User: The target is an outer membrane protein assembly factor BamE domain-containing protein from Planctomycetota.

Target sequence: MSQIKNLLLLCCLLLFTGCGNPITKDNYSEIKTGMTIDEVESILGTGTEQASSDASFGGISIDMKSMVWQDEEKIISITFSHDKVQSKSQIGL

Starting minibinder: SLRRASFAALDRKHAVLMDRVNDILKGIDSQKLKDEVYDAAKKVYNFEYRIVENTLKAGSPASLRMASLTIDNINDVLLDPVALAV

The predicted pose of the binder on its target:
Amino acid sequence: MSQIKNLLLLCCLLLFTGCGNPITKDNYSEIKTGMTIDEVESILGTGTEQASSDASFGGISIDMKSMVWQDEEKIISITFSHDKVQSKSQIGL
Amino acid sequence: SLRRASFAALDRKHAVLMDRVNDILKGIDSQKLKDEVYDAAKKVYNFEYRIVENTLKAGSPASLRMASLTIDNINDVLLDPVALAV
């Protein structure tokens, strides 16, 4: 009986460590220029779009999107160009 | 007010951007290309305007600092590799 309780407690602890908050310094550090929106969301979870726009000049298209991930005081902002990471910023990590 | 100060800050950043854009365009003969760059800069300003407006709805000082950093990054991105296309 007590061995079963200890195994169940250990399994619960392992499950909880795997369900942690994705808004972390380590996960932010994994975001690289050129990653797609899908790749970023696989690391950070679903983000919120703040704005999107199209612009062009000299035959060059600039498709921009700004997305935000927030957990309390922790904020990550990523700007995408053509659905690929162009720049990233964070506060609170 | 916070709204007025936030948009005044955006306008100051845009003025700095336009000074740099004008420097890049100084040696360009094509008025058509210059007009296209100015139009793109206007679209970037409208994109940033929406970021500020949506950030004001969230209302936190941290969100406003984040918007300022985000706008700086966007303006730098506009200038760097695209200016080399001319």
């Amino acid at each position: 009986m007590s061995q079963i309780k200890n195994l169940l407690l250990l399994c619960c602890l392992l499950l909880f460590t795997g369900c942690g908050n994705p808004i972390t310094k380590d996960n932010y550090s994994e975001i690289k220029t050129g990653m797609t929106i899908d790749e970023v969301e696989s690391i950070l979870g679903t983000g919120t779009e703040q704005a999107s726009s199209d612009a062009s000049f000299g035959g060059i298209s600039i498709d921009m999107k700004s997305m935000v991930w927030q957990d309390e005081e922790k904020i990550i902002s990523i700007t995408f160009s053509h659905d690929k990471v162009q720049s990233k910023s964070q506060i609170g990590l | 007010s916070l709204r007025r100060a936030s948009f005044a800050a955006l306008d100051r950043k845009h003025a700095v951007l336009m000074d740099r854009v004008n420097d890049i365009l100084k040696g360009i003969d094509s008025q058509k290309l210059k007009d296209e760059v100015y139009d793109a800069a206007k679209k970037v300003y409208n994109f940033e305007y929406r970021i500020v407006e949506n950030t004001l709805k969230a209302g936190s000082p941290a969100s406003l600092r984040m918007a300022s950093l985000t706008i700086d990054n966007i303006n730098d991105v506009l200038l760097d590799p695209v200016a080399l296309a001319v």

All structures and binding effects here are predicted from modelled interfaces, not measured.

Would F47W with S63Y leave the binder holding the target any differently from the starting template?

Advisor: Yes, more weakly, by prediction. On binder helix 2, F47 lies across the target's A51 to S53 and M64 to S66. The bulkier tryptophan loses target S66, and neighbouring binder residues lose contacts too, which suggests crowding. On helix 3, Y63 improves on serine's reach, meeting target I75 and hydrogen-bonding to Q70. Neither replacement can be blamed alone, and the template stays.

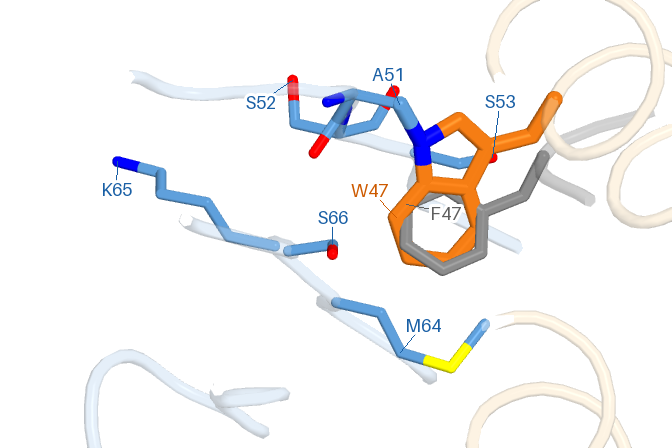
F47W beside target A51 to S53 and M64 to S66, with the old side chain gray, the new one orange and target residues blue. Each close-up shows one of several predicted models, with close polar atoms joined by dashes; the text goes by what most predictions agree on, which may be fewer bonds.

User: Is complex formation favoured or disfavoured by E36T with N73T?

Advisor: Disfavoured, the prediction says. Binder E36 rests against target F57 and hydrogen-bonds to the backbone of G58, whereas threonine meets target I60 instead. Binder N73 contacts target S87 and bonds to S89, but T73 only grazes them. Threonine may be too short at either site.

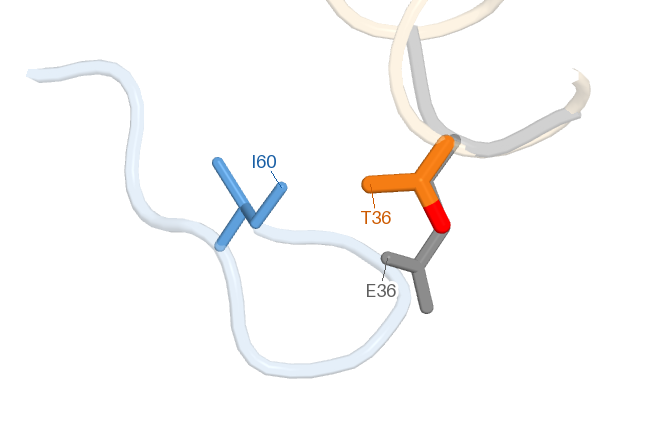
E36T near target I60, with the old binder laid onto the new pose.

User: Is the design with L33Y and N73L going to bind worse?

Advisor: Yes, it is predicted to bind worse. Binder Y33 sits more firmly against target G58 than leucine does. L73 keeps contact with target S87, but its hydrocarbon side chain cannot hydrogen-bond to S89. That may contribute, though the pairing leaves the cause open.

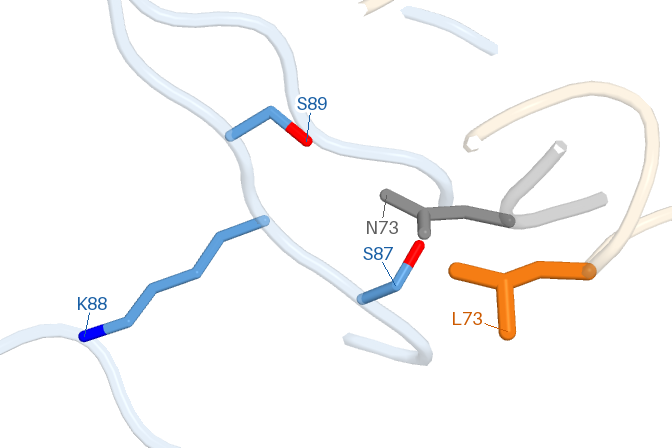
N73L beside target S87, K88 and S89.

User: G27A with M66I: good idea or bad idea for binding?

Advisor: Neither, really. Predicted binding holds steady, and the template is unchanged. Binder position 27 is in a loop and makes no lasting target contact either way. On helix 3, isoleucine covers the same target residues as M66, so this patch seems to accept another hydrophobic shape.

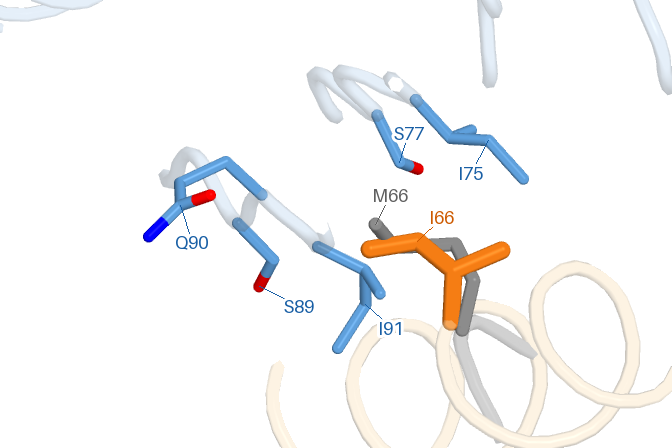
M66I against target I75, S77, S89, Q90 and I91.

User: Is I74V an upgrade over the template?

Advisor: Yes, it's a predicted upgrade, and it becomes the template. One carbon smaller, this helix 3 side chain switches from target T79 to M64, while binder P81 gains contact with target I60. The helix may be settling differently against the strands. Binder V44 loses target M64 and binder N73 loses target S87 and S89, so those contacts appear dispensable here.

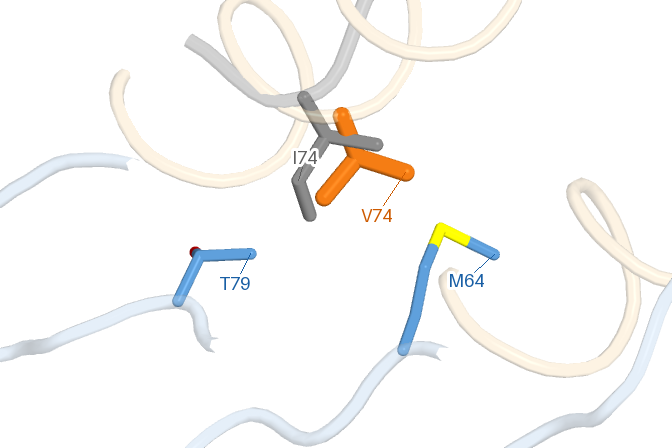
I74V with target M64 and T79.

User: Would the E36L design bind weaker than the template, or stronger?

Advisor: Weaker, most likely, going by the prediction. Leucine touches target F57 and G58 but cannot make glutamate's hydrogen bond to the G58 backbone. Binder L33 also loses target F57. Hydrophobic contact seems a poor substitute for that polar link.

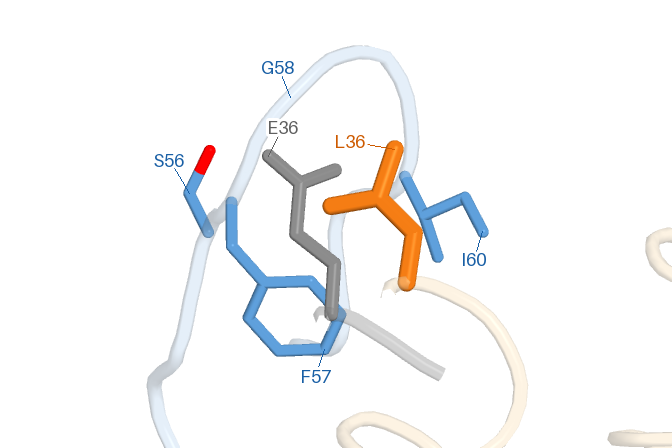
E36L beside target S56, F57, G58 and I60.

User: Would V37M with L78W change how the binder holds the target?

Advisor: Yes, the predicted hold is weaker. Binder M37 keeps valine's contact with target F57, but position 78 moves from F57 to target I62. Binder P81 loses target F57, I60 and I62, so the large indole may be propping the end of helix 3 away, although M37 could share responsibility.

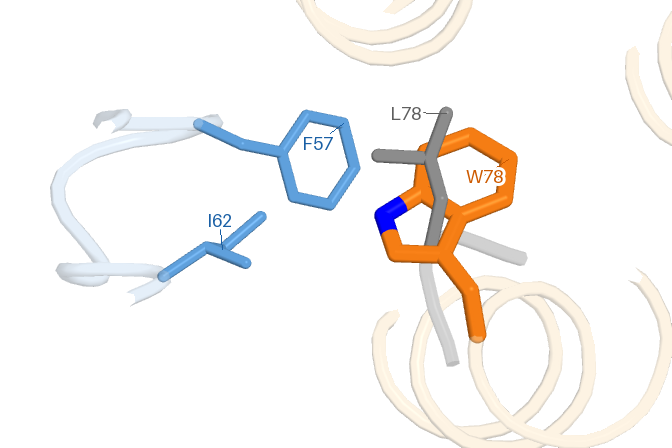
L78W with target F57 and I62.

User: Do K43I and N54F together favour or disfavour the complex?

Advisor: They are predicted to disfavour it. Binder I43 keeps lysine's contact with target A55 and adds F57 and I62. F54 trades a hydrogen bond to the target's Q50 backbone for contact with T48, Q50 and V68. Meanwhile binder L33, V37 and L78 all lose target F57, so the new hydrophobic contacts may displace more useful ones.

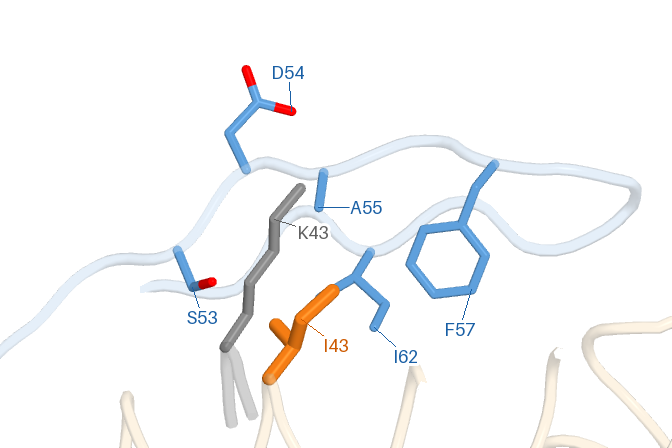
K43I among target S53, D54, A55, F57 and I62.

User: Is the M66Q design going to bind worse?

Advisor: Yes, worse, as modelled. Glutamine hydrogen-bonds to target Q50 and S77 and still touches I75, but gives up methionine's contacts with target S89, Q90 and I91. Since isoleucine keeps those and is tolerated, broad nonpolar coverage probably matters more here than added hydrogen bonds.

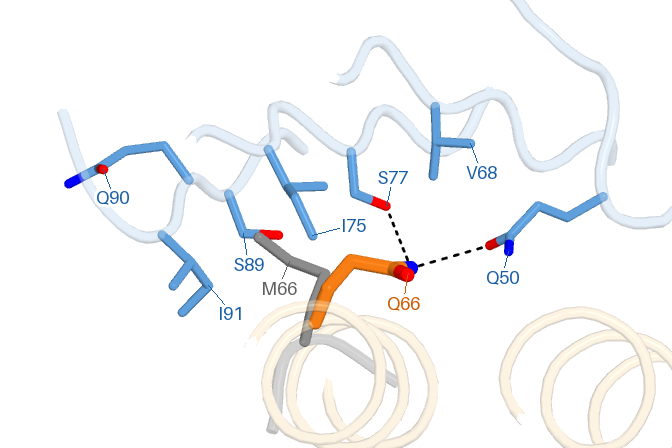
M66Q among target Q50, I75, S77 and S89 to I91.

User: E36F: good idea or bad idea for binding?

Advisor: Bad idea; predicted binding drops sharply. The ring meets target F57 and I60, but the bond to the G58 backbone disappears, and binder L33, V37 and L78 lose target F57. The new ring may disturb the way those residues enclose it.

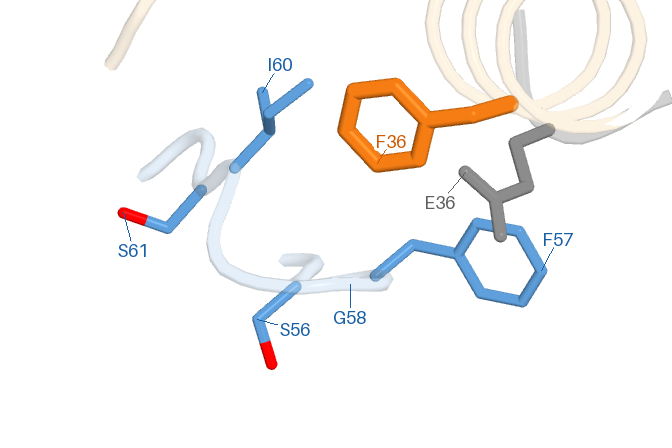
E36F beside target S56, F57, G58, I60 and S61.

User: Is E36Y an upgrade over the template?

Advisor: No, it's a large predicted downgrade. Tyrosine lies against target F57 and G58, yet its hydroxyl does not recover glutamate's hydrogen bond. Binder L33, V37 and L78 again lose target F57, which may explain why both aromatics fare worse than leucine.

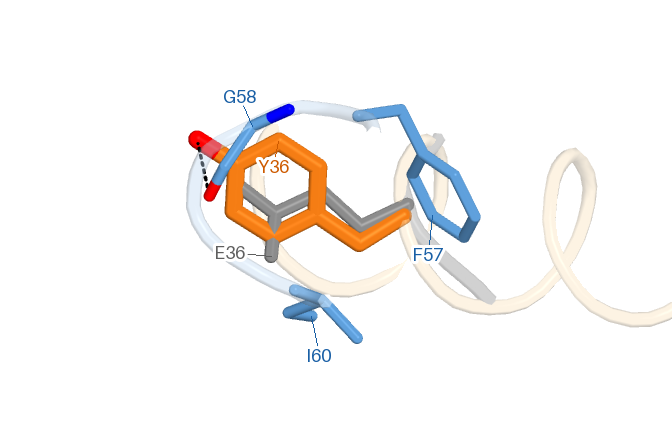
E36Y near target F57, G58 and I60, with the old binder laid onto the new pose.

User: Would the design with R50H and L78F bind weaker or stronger?

Advisor: Stronger, the prediction suggests, and both replacements enter the template. Binder H50 gives up arginine's hydrogen bond to the target's S52 backbone and only brushes Q50 and A51. F78 keeps leucine's contact with target F57 and adds I62, spanning both where tryptophan reaches only I62. That bridge is a plausible source of the gain, but neither replacement appears alone.

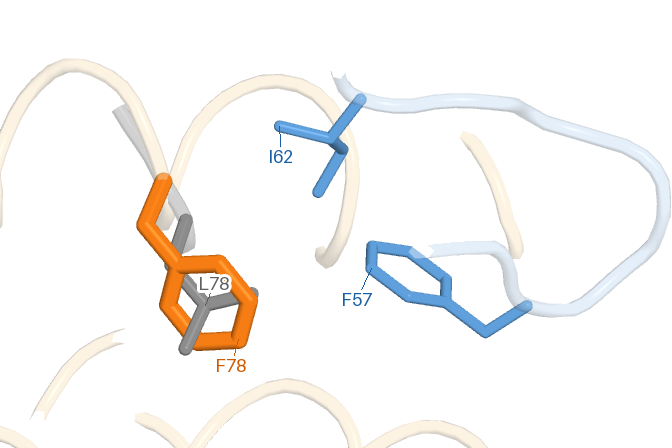
L78F with target F57 and I62.

User: Would R65P with F78T make any difference to binding?

Advisor: Yes, it is predicted to be far weaker. This design cannot be placed reliably on the target, so its contacts are unknown. In the template, binder R65 touches target I91, and F78 spans target F57 and I62. Proline may disrupt helix 3, and threonine is probably too small and polar to stand in for the ring.

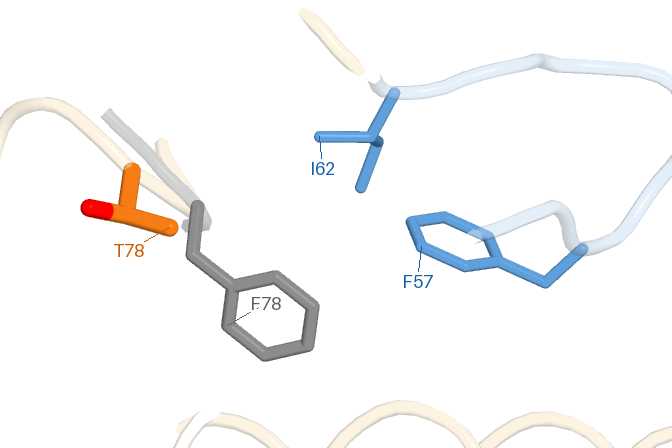
F78T near target F57 and I62, with the variant laid onto the template's pose.

User: Is complex formation favoured or disfavoured by F47M?

Advisor: Strongly favoured in the prediction, so this is the new template. Methionine touches the same target residues as phenylalanine, so its contacts alone don't explain the gain. A flexible chain may fit these strands better than either rigid aromatic. Elsewhere, binder K43 trades a hydrogen bond with target D54 for one with S53, binder N73 bonds to target S87, and binder F78 reaches target M64.

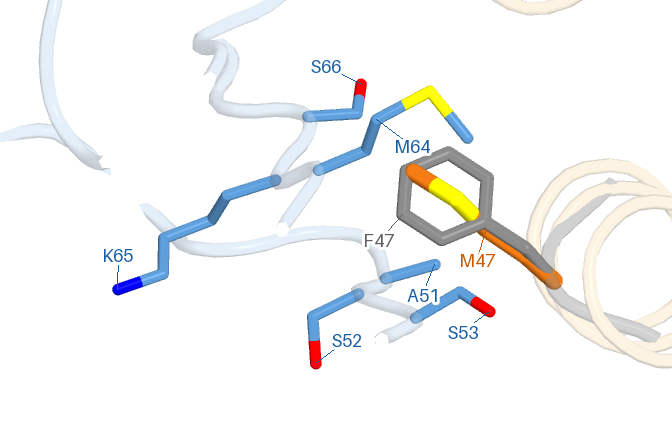
F47M against target A51 to S53 and M64 to S66.

User: Is the S63Q design going to bind worse?

Advisor: No, it is expected to bind about equally, and the template keeps S63. Serine scarcely reaches target Q70 and I75, while glutamine contacts both and hydrogen-bonds to Q70. Binder N54 loses its bond to the target's Q50 backbone, which may cancel any benefit.

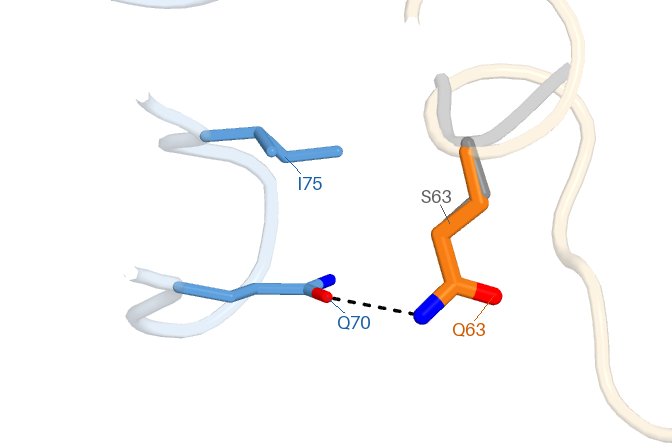
S63Q beside target Q70 and I75.

User: V77L: good idea or bad idea?

Advisor: Neither; computed binding stays level, and V77 remains. Leucine keeps target M64 and Q86 and exchanges T79 for S81. Binder N73 loses its bond to target S87 and binder F78 loses target M64, so the extra bulk seems merely to reshuffle contacts.

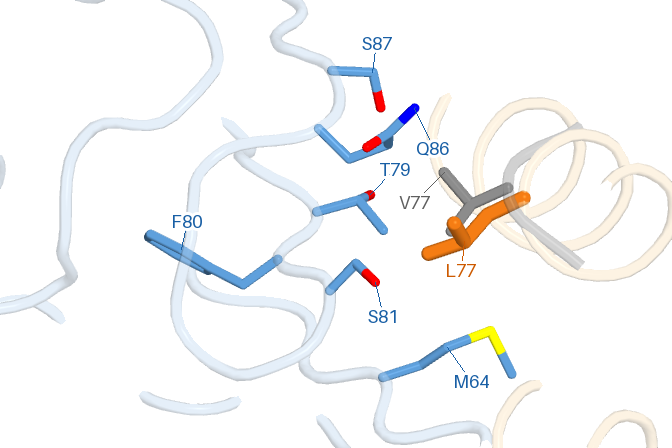
V77L among target M64, T79, S81 and Q86.

User: Is R65H with V77R an upgrade over the template?

Advisor: No, it's a predicted downgrade. The shorter H65 loses arginine's contact with target I91, and R77 keeps target M64 and Q86 but loses T79. Helix 2 also sheds contacts with target S53, F57 and S66. Lost reach at binder position 65 or a bulky charge at 77 could each be responsible.

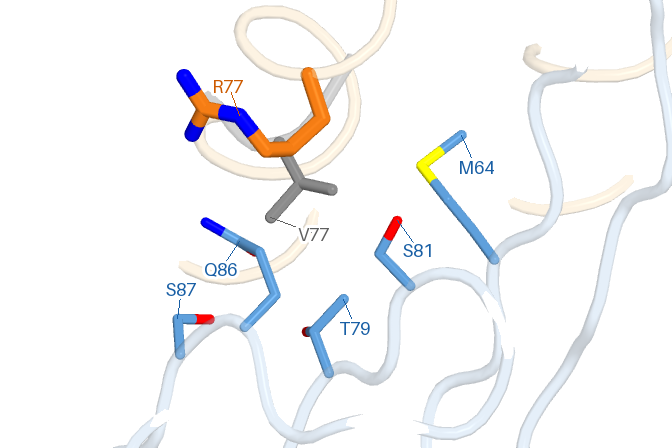
V77R among target M64, T79, S81, Q86 and S87.

User: Which design comes out best, and what does this target want from a binder?

Advisor: The template carrying F47M, R50H, I74V and L78F is best, with far better predicted binding than the start.

Its sequence: SLRRASFAALDRKHAVLMDRVNDILKGIDSQKLKDEVYDAAKKVYNMEYHIVENTLKAGSPASLRMASLTIDNVNDVFLDPVALAV

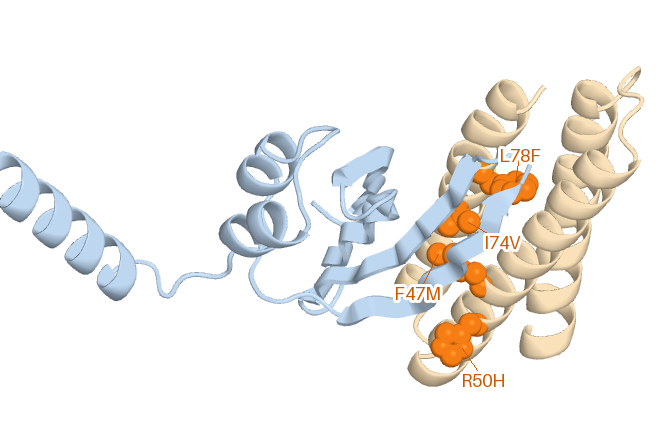
The whole final complex, with the target pale blue, the binder pale orange and the side chains of F47M, R50H, I74V and L78F as orange spheres.

The predictions favour a hydrophobic cradle for target F57, formed by binder L33, V37, A40, F78, P81, V82 and A85. Beside it, glutamate at binder position 36 bonds to the target's G58 backbone and outperforms every alternative tried. Phenylalanine seems to suit position 78, though its gain is shared with R50H.

Along the target's strands, they favour flexible methionine at binder position 47, compact valine at 74, methionine or isoleucine at 66, and valine or leucine at 77. Binder N54, T70 and N73 supply hydrogen bonds to target Q50, S77, and S87 and S89 respectively, while binder R65 and L69 cover target I91.

They argue against leucine and especially aromatics at binder position 36, and against glutamine at 66. With less certainty, because these come from paired replacements, they also discourage tryptophan at 47 or 78, threonine at 78, proline or histidine at 65, and arginine at 77. Extra contacts do not reliably improve predicted binding, particularly when they come at the expense of the cradle around target F57.